Mutating a minibinder against a Treponema pallidum prolyl isomerase

The target was a probable peptidyl-prolyl cis-trans isomerase from Treponema pallidum, the bacterium that causes syphilis.

Target sequence: MNTQVWRVCVGVMLFCFVGRIGCAEEKMVREEGLAVADGIYAVMETNRGTIVLSLFFEKAPLTVCNFVGLAEGTLAVCKGRPFYQGLTFHRVIKDFMIQGGDPQGNGTGGPGYQFPDECDPALRHDSPGVLSMANAGPGTNGSQFFITHVATPWLDGKHTVFGKVVEGMEVVHAIIAGDTIRSLKIVRRGAAAKRFVCDQAQFDQLRKRVSAASK

Starting minibinder, 93 residues: MEKFKIVAELESEADSPKKLPSSLNKPMTLEEIEKELNKNKIRAAILRSEDGNAFFFVPYDPESSDGSFSIAKLSFSPDEEEAKKLVVEMANI

This is the structural model for those sequences.
Amino acid sequence: MNTQVWRVCVGVMLFCFVGRIGCAEEKMVREEGLAVADGIYAVMETNRGTIVLSLFFEKAPLTVCNFVGLAEGTLAVCKGRPFYQGLTFHRVIKDFMIQGGDPQGNGTGGPGYQFPDECDPALRHDSPGVLSMANAGPGTNGSQFFITHVATPWLDGKHTVFGKVVEGMEVVHAIIAGDTIRSLKIVRRGAAAKRFVCDQAQFDQLRKRVSAASK
Amino acid sequence: MEKFKIVAELESEADSPKKLPSSLNKPMTLEEIEKELNKNKIRAAILRSEDGNAFFFVPYDPESSDGSFSIAKLSFSPDEEEAKKLVVEMANI
């Protein structure tokens, strides 16, 4: 009889707690934190349902600053309006990915600027639900992004991974071309997340830092 | 030794699928396929298993220092025209 309930860790009684008030704090945290631990999250409401993305602001700060700044309308090009609201998933390929964030809706558009790649070796296209930047070659990141249906490891080092689906993978699979982003709201949990400012000044500072590191 | 037929290719510098020569209308081992992709500077291919029941996307980076070779199984069976579209679509984002 093997029980998965009983685990003994080195010198510490770390058991999977079942049915106790003291254990309820860990279970309640999972239930209350069903969507989130500390971090920056994007809550994307689509016409197919909700997708929740965890954003890797520590390893891809420039790319996350761009995405959050566009979503919140805090970058100059947004003129105070949420950039992604009302945009489509213009390109959807079964067993591959969904792609959106183009204000032109045809793959040719962007926010009117480009910025350098931020590929971290620890952030790979190794699973479904990877959030990554579309581009037209090195250093051509704008506003277009994709979310994977499956692992796409051939994109590693060529596309900046900056987040992952934490809820709504079934919505990702249900998206078809022409489906829309109704809203994209940013949720910050924890001190580090709340200190990560995504305005034009921060974007410009991060852009300079990443550009200098590329040399 | 498991064999596959190449059913679509994309050249390293191309934006449209390569016209397949009749010499590739044969089952090949993965080793033979890698040699083909390298020789002809192919950056992506679609393969069909010899029994016809499975299809694979093969990204290839001729500029990779480790010469890595991986395949990704498709959950559906593209026809010839679909395979030509897919090899381009899956190689670009």
């Amino acid at each position: 009889m093997n029980t998965q309930v009983w685990r003994v860790c080195v010198g510490v009684m770390l058991f999977c707690f079942v049915g106790r008030i003291g254990c309820a704090e860990e279970k309640m945290v999972r239930e209350e934190g069903l969507a989130v631990a500390d971090g920056i999250y994007a809550v994307m409401e689509t016409n197919r349902g909700t997708i929740v993305l965890s954003l890797f602001f520590e390893k891809a700060p420039l790319t996350v600053c761009n995405f959050v700044g566009l979503a919140e309308g805090t970058l100059a090009v947004c003129k105070g309006r949420p950039f992604y609201q009302g945009l489509t998933f213009h390109r959807v390929i079964k067993d591959f990915m969904i792609q959106g964030g183009d204000p032109q809706g045809n793959g040719t558009g962007g926010p009117g600027y480009q910025f350098p790649d931020e590929c971290d070796p620890a952030l790979r296209h190794d699973s479904p639900g990877v959030l990554s930047m579309a581009n037209a070659g090195p250093g051509t990141n704008g506003s277009q992004f994709f979310i994977t249906h499956v692992a796409t490891p051939w994109l590693d080092g060529k596309h900046t991974v900056f987040g992952k689906v934490v809820e709504g993978m079934e919505v990702v699979h249900a998206i078809i071309a022409g489906d829309t982003i109704r809203s994209l709201k940013i949720v910050r949990r924890g001190a580090a997340a709340k200190r990560f400012v995504c305005d034009q000044a921060q974007f410009d500072q991060l852009r300079k830092r990443v550009s200098a590191a590329s040399k | 030794m498991e064999k596959f037929k190449i059913v679509a290719e994309l050249e390293s510098e191309a934006d449209s699928p390569k016209k397949l020569p009749s010499s590739l209308n044969k089952p090949m081992t993965l080793e033979e396929i890698e040699k083909e992709l390298n020789k002809n500077k192919i950056r992506a291919a679609i393969l069909r298993s010899e029994d016809g029941n499975a299809f694979f996307f093969v990204p290839y980076d001729p500029e990779s220092s480790d010469g890595s070779f991986s395949i990704a199984k498709l959950s559906f069976s593209p026809d010839e025209e679909e395979a030509k579209k897919l090899v381009v679509e899956m190689a670009n984002i």

The site on the target combined strand residues (Arg91, Ile93, Phe96, Met97, Gln99, Phe146), a helical stretch (Pro153, Trp154, Leu155) and loop residues (Lys94, Asp95, Ala134, Val150, His159). All structures and binding changes described here were predicted by computation, not observed in experiments. Each design was made from the best one so far, called the parent.

The first design changed two binder loop residues, aspartate 61 to tryptophan and serine 75 to arginine. Asp61 had no steady target contact, while Ser75 hydrogen-bonded to target Asp95. The pair came out behind in the prediction and was dropped. The binder could not be placed reliably, so contacts offered no explanation.

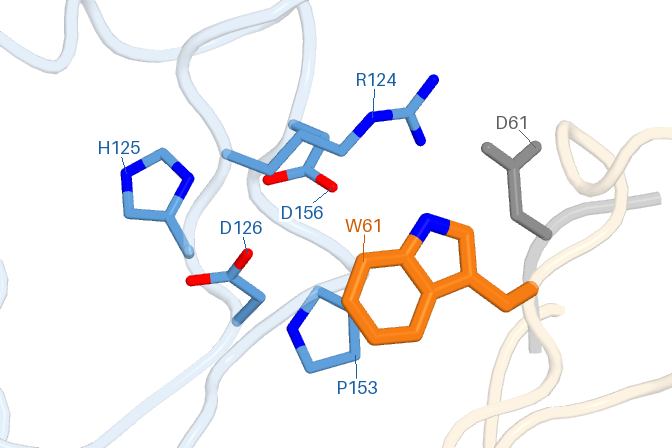
Aspartate 61 to tryptophan, with the old binder overlaid on the new pose, the old side chain gray, the new one orange, and target Arg124, His125, Asp126, Pro153 and Asp156 blue. Each close-up shows one of several predicted models, with close polar atoms joined by dashes; some don't hold up in repeat predictions, and the text doesn't count them.

Asparagine 40 to histidine, in the first helix, was paired with serine 77 to threonine, in a loop. Neither original residue steadily touched the target. Predicted affinity stayed about the same, and the parent was kept. The replacements were equally uninvolved, although binder Ile93 lost contact with target Ala134.

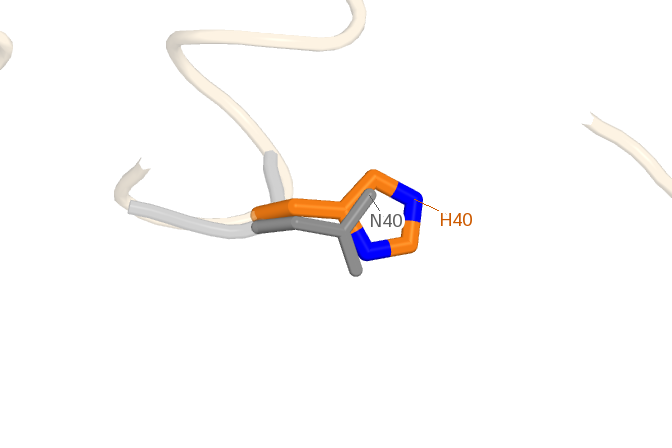
Asparagine 40 to histidine, with no target residue near enough to draw.

Methionine 90 to isoleucine came with asparagine 92 to serine. Met90, in the second helix, lay against target Phe96 and Trp154, with a backbone hydrogen bond to the latter. Asn92, in the tail, had a backbone hydrogen bond with target Arg91. The mutations were predicted to weaken binding and were discarded. No trustworthy pose emerged. Branched isoleucine may fit the aromatic surface less well than flexible methionine, but its effect was not isolated.

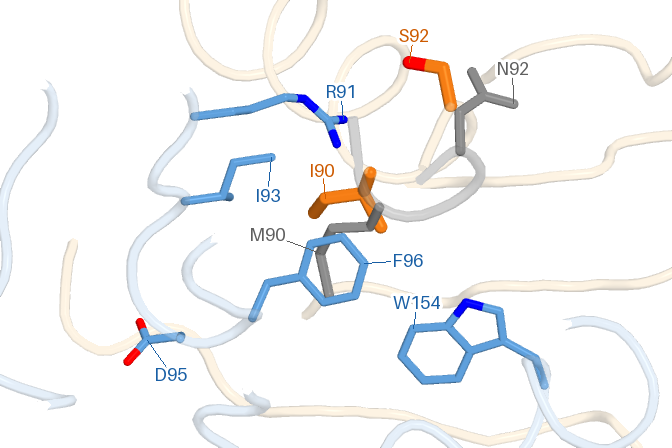
Methionine 90 to isoleucine and asparagine 92 to serine, near target Arg91, Phe96 and Trp154.

Serine 75 to asparagine altered the loop residue that hydrogen-bonded to target Asp95. The design came out about level in the prediction, and the parent stayed. Asn75 rested against Asp95 without hydrogen bonding. Binder Met90 also lost its bond to target Trp154, and binder Ile93 its contact with target Met97. The serine's hydrogen bonds were apparently dispensable.

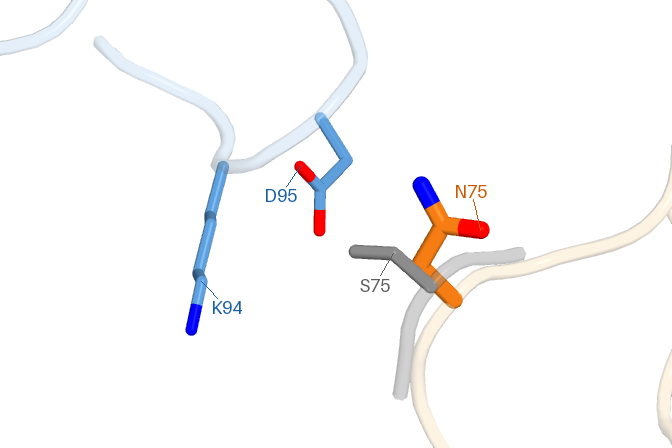
Serine 75 to asparagine, beside target Lys94 and Asp95.

Proline 59 to arginine, in the third strand, was combined with methionine 90 to leucine. Both original residues touched target Trp154, and Met90 also met target Phe96. Predicted affinity decreased, and neither mutation was kept. With the binding pose uncertain, either a charge beside the tryptophan or a differently shaped side chain at 90 could have been responsible.

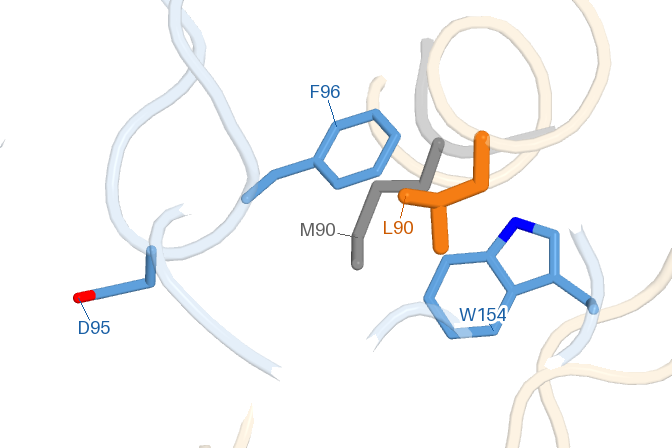
Methionine 90 to leucine, near target Asp95, Phe96 and Trp154.

The next design changed phenylalanine 57 to methionine and isoleucine 93 to glutamate. Phe57, in the third strand, leaned on target Trp154. The binder's terminal Ile93 nestled among target Phe96, Met97, Ala134, Phe146, Leu155 and His159, its backbone bonded to that of target Asn135. The design came out far behind in the prediction and was set aside without a reliable pose. Burying a carboxylate in a largely hydrophobic pocket would probably be costly, though losing the ring at 57 may also have mattered.

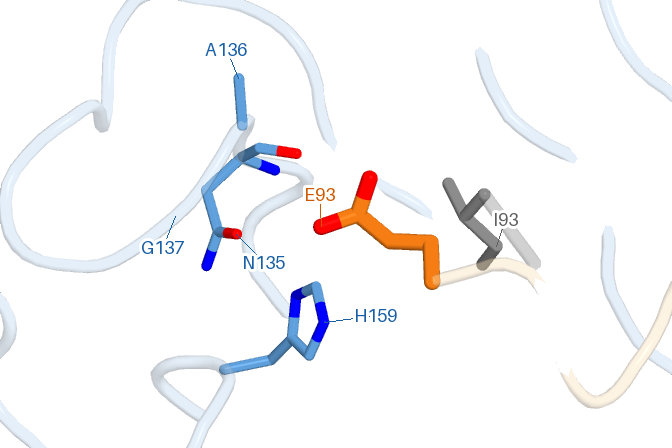
Isoleucine 93 to glutamate, with the old binder overlaid on the new pose, near target Asn135, Ala136, Gly137 and His159.

Proline 59 to histidine replaced a strand residue lying against target Trp154. The modelled interface improved, and this design became the parent. His59 touched the same tryptophan, so the gain involved no new partner. Its flat ring may suit the indole better, or removing proline, which lacks a backbone NH, may have favored the strand.

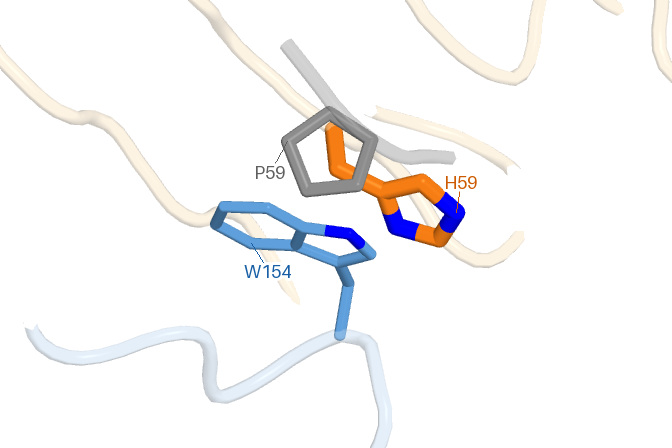
Proline 59 to histidine, beside target Trp154.

Two loop mutations followed, aspartate 66 to glutamate and phenylalanine 76 to tyrosine. Asp66 had no lasting target contact, while Phe76 lay against target Lys94 and Asp95. Together they were predicted to strengthen binding, and both were carried forward. Glu66 formed a salt bridge with target Arg124, Tyr76 kept only the Lys94 contact, and binder Ile93 lost touch with target Ala134. Glutamate's longer reach may have helped, but the tyrosine's share could not be separated.

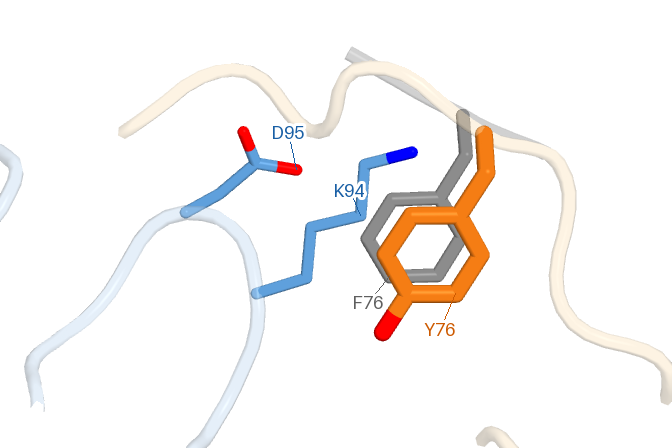
Phenylalanine 76 to tyrosine, beside target Lys94 and Asp95.

Tyrosine 76 to proline was tried with methionine 90 to arginine. Tyr76 touched target Lys94, while Met90 touched target Phe96 and had a backbone hydrogen bond with target Trp154. Predicted affinity decreased sharply, so the parent stood. No dependable pose was found. Proline could have distorted the loop, and arginine could have brought charge onto a nonpolar surface.

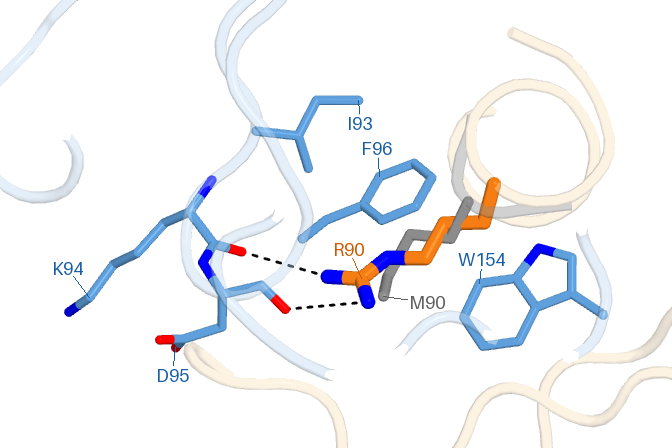
Methionine 90 to arginine, near target Ile93, Phe96 and Trp154.

Asparagine 38 to serine accompanied serine 75 to threonine. Asn38, in the first helix, had no steady target partner, and Ser75 hydrogen-bonded to target Asp95. The design came out slightly ahead in the prediction and became the parent. Thr75 preserved the hydrogen bonding and added packing against Asp95, while binder Ile93 regained target Ala134. Ser38 stayed out of contact, making threonine's extra methyl the likelier, though unproven, cause.

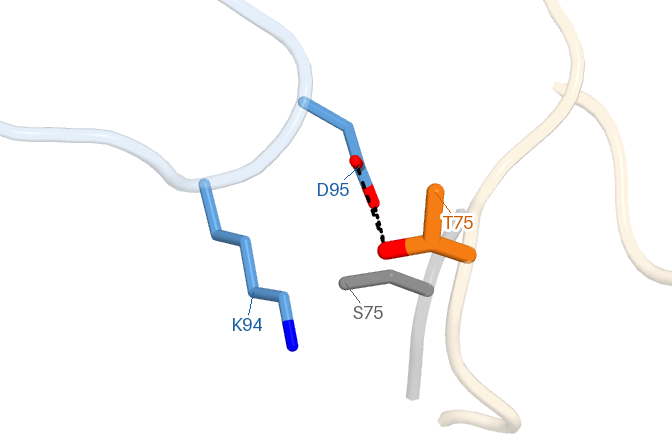
Serine 75 to threonine, beside target Lys94 and Asp95.

In the fourth strand, serine 70 to threonine and alanine 72 to valine changed two residues touching target Trp154. The pair was predicted to improve binding and was adopted. Both replacements still met Trp154, and Thr70 also reached target Pro153. Binder Ile93 gained a backbone hydrogen bond with target Arg91, while binder Met90 stopped packing against Trp154. Beta-branched residues suit strands, and their added bulk plausibly filled space around the tryptophan, though neither was tested alone.

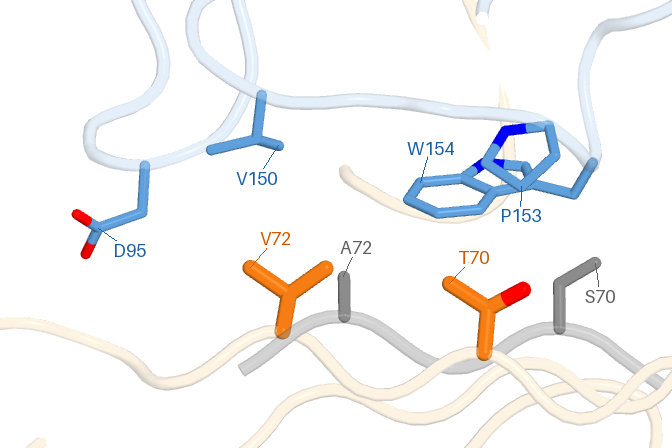
Serine 70 to threonine and alanine 72 to valine, near target Asp95, Val150, Pro153 and Trp154.

Lysine 73 to asparagine, in the fourth strand, was paired with leucine 86 to phenylalanine, in the second helix. Lys73 only grazed target Asp95, and Leu86 just brushed target Ile93. The mutations were predicted to impair binding severely and were rejected. The pose was unresolved, and such faint original contacts did not explain so large a loss.

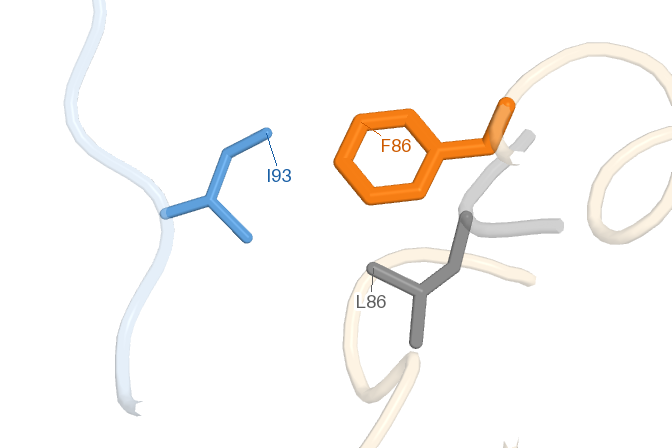
Leucine 86 to phenylalanine, beside target Ile93.

Glutamate 11 to proline altered a first-strand residue with no steady target contact. Predicted binding was essentially unchanged, and the parent was retained. Pro11 made no steady contact either, although binder Tyr76 picked up target Asp95. The position seemed to matter little to the interface.

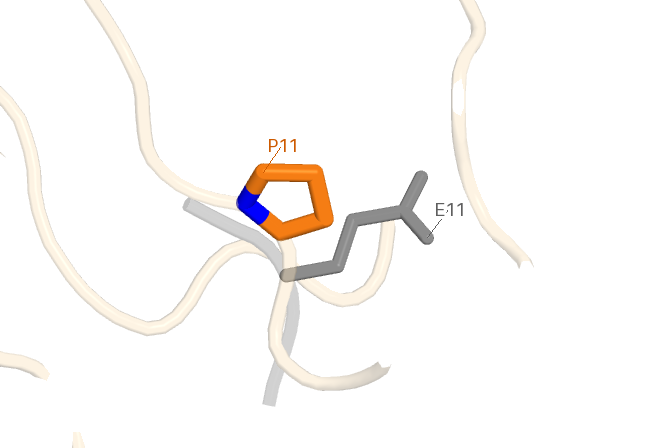
Glutamate 11 to proline, with no target residue within drawing range.

Lysine 18 to valine came with phenylalanine 57 to tyrosine. Lys18 sat in a loop without a target partner, while Phe57 rested on target Trp154. The modelled interface deteriorated, and the design was dropped. Tyr57 still met Trp154, and Val18 remained uninvolved. Binder Ile93 lost its bond to target Arg91, while the salt bridge from binder Glu66 to target Arg124, which had lapsed in the parent, returned. The added hydroxyl may have been poorly accommodated, but an effect of Val18 could not be excluded.

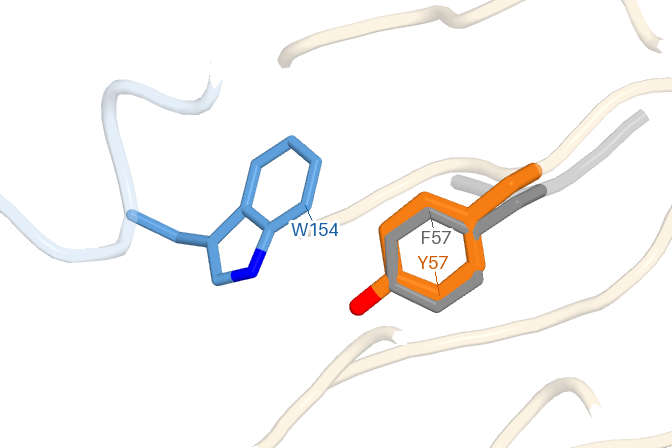
Phenylalanine 57 to tyrosine, beside target Trp154.

Glutamate 63 to aspartate shortened a loop residue that had no regular contact with the target. Predicted affinity hardly moved, and the mutation was not kept. Asp63 likewise found no partner. Binder Ile93 again lost its bond to target Arg91, suggesting that this bond contributed little.

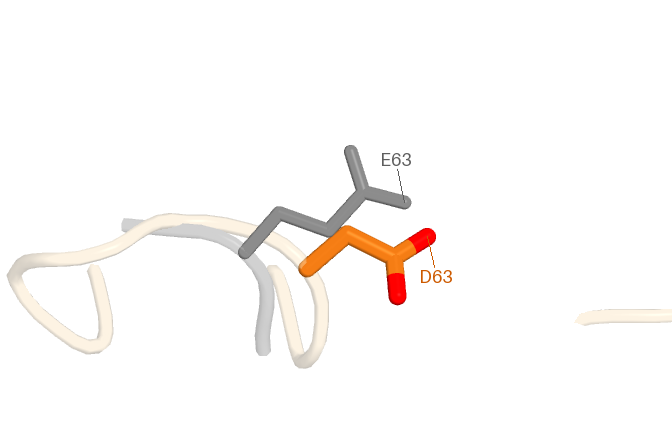
Glutamate 63 to aspartate, with no target residue close enough to show.

Histidine 59 to methionine revisited a strand position touching target Trp154. The design ran about even with the parent in the prediction, so histidine stayed. Met59 maintained the contact, while binder Ile93 lost its bond to target Arg91. A ring therefore seemed unnecessary at 59, and the earlier gain may have come from replacing proline with a more strand-compatible residue that could still pack.

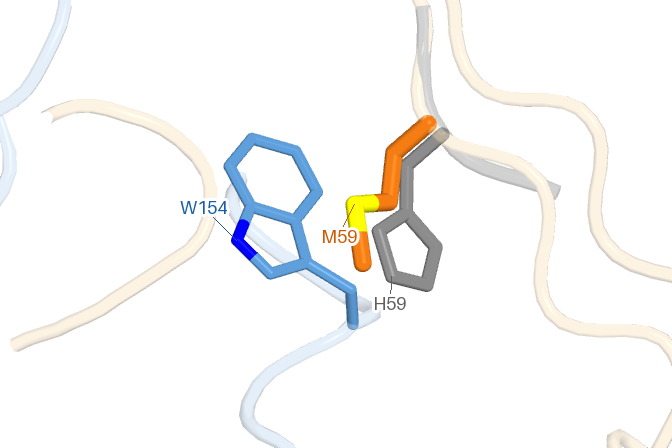
Histidine 59 to methionine, beside target Trp154.

Phenylalanine 57 to valine changed another of the strand residues lying against target Trp154. This single mutation was predicted to weaken binding greatly and was discarded. Val57 made no steady target contact, and binder Thr70 also lost Trp154. Salt bridges appeared from binder Asp61 and Glu66 to target Lys158 and Arg124, respectively, and binder Met90 regained its packing against Trp154, but these did not compensate. Valine was probably too short to replace the phenyl ring.

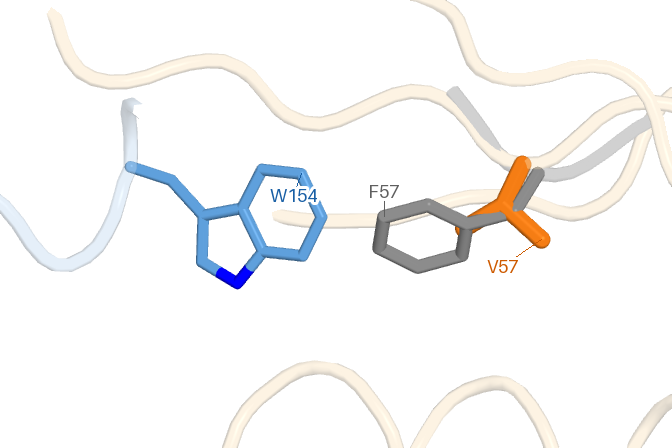
Phenylalanine 57 to valine, shown with target Trp154.

Lysine 73 to asparagine was next combined with threonine 75 to tryptophan. Lys73 lightly touched target Asp95, which Thr75 both packed against and hydrogen-bonded to. The design came out far behind in the prediction and was not pursued. Its placement on the target was uncertain. Tryptophan may have been too bulky for the loop, but both designs containing Asn73 had fared very poorly, so that mutation was also suspect.

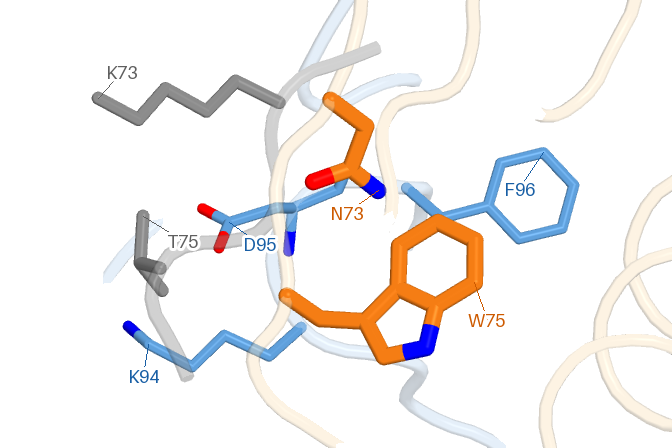
Lysine 73 to asparagine and threonine 75 to tryptophan, near target Lys94, Asp95 and Phe96.

Glutamate 89 to valine was paired with isoleucine 93 to valine. Both binder residues had backbone hydrogen bonds with target Arg91. Glu89, in the second helix, also touched target Ile93, while the binder's Ile93 filled the hydrophobic pocket. Predicted affinity decreased, and the parent was kept. Val89 preserved the glutamate's contacts, and binder Thr75 gained a hydrogen bond to target Lys94. Val93 retained target Phe96, Ala134, Phe146 and Leu155 but lost Met97, His159 and the Arg91 bond. An underfilled pocket was the likelier cause, although the mutations were not separated.

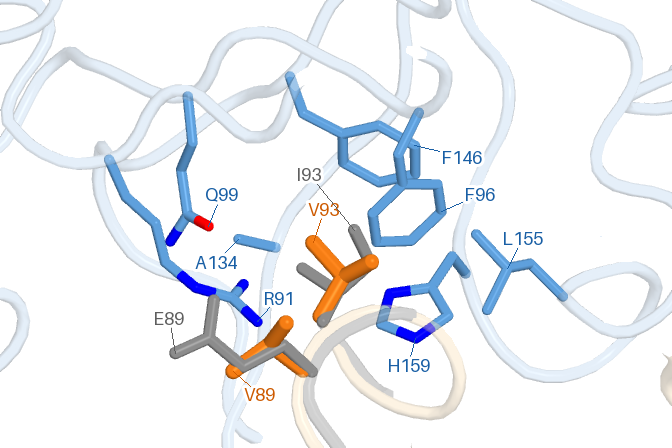
Glutamate 89 to valine and isoleucine 93 to valine, near target Arg91, Phe96, Ala134, Phe146, Leu155 and His159.

The best design overall was the one that introduced Thr70 and Val72, having inherited Ser38, His59, Glu66, Thr75 and Tyr76. It came out far ahead of the starting binder in the prediction, with a confidently modelled interface.

Final sequence: MEKFKIVAELESEADSPKKLPSSLNKPMTLEEIEKELSKNKIRAAILRSEDGNAFFFVHYDPESSEGSFTIVKLTYSPDEEEAKKLVVEMANI

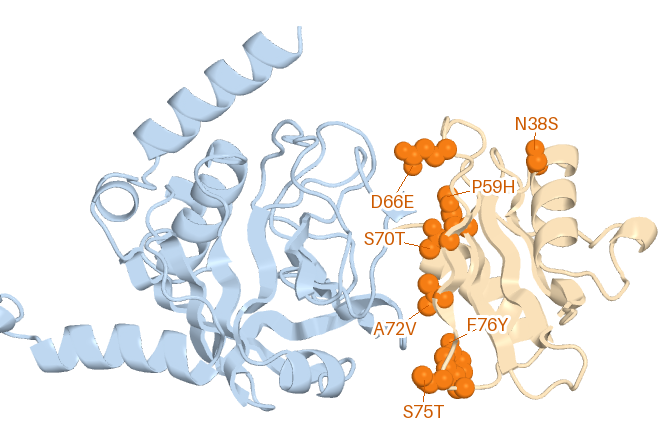
The final complex, with the target pale blue, the binder pale orange and the side chains that differ from the start as orange spheres.

Taken together, the predictions favored a binder that surrounded target Trp154 and filled the neighboring hydrophobic pocket. Around the tryptophan, they favored phenylalanine at binder position 57, histidine or methionine over proline at 59, and the beta-branched pair Thr70 and Val72. In the pocket, they favored the binder's terminal Ile93, with Met90 against target Phe96 and positions 89 and 92 making backbone hydrogen bonds with target Arg91. At the polar edge, a small polar residue at binder position 75, threonine in the best design, suited target Asp95, and an aromatic residue at 76 lay against target Lys94.

The clearest thing to avoid was shrinking binder Phe57 to valine, a predicted loss that extra salt bridges did not repair. Paired mutations gave less certain warnings against tyrosine or methionine at 57, arginine at 59, a shorter or charged residue at 93, replacement of Met90 or Lys73, bulky residues at 75 or 86, and proline at 76.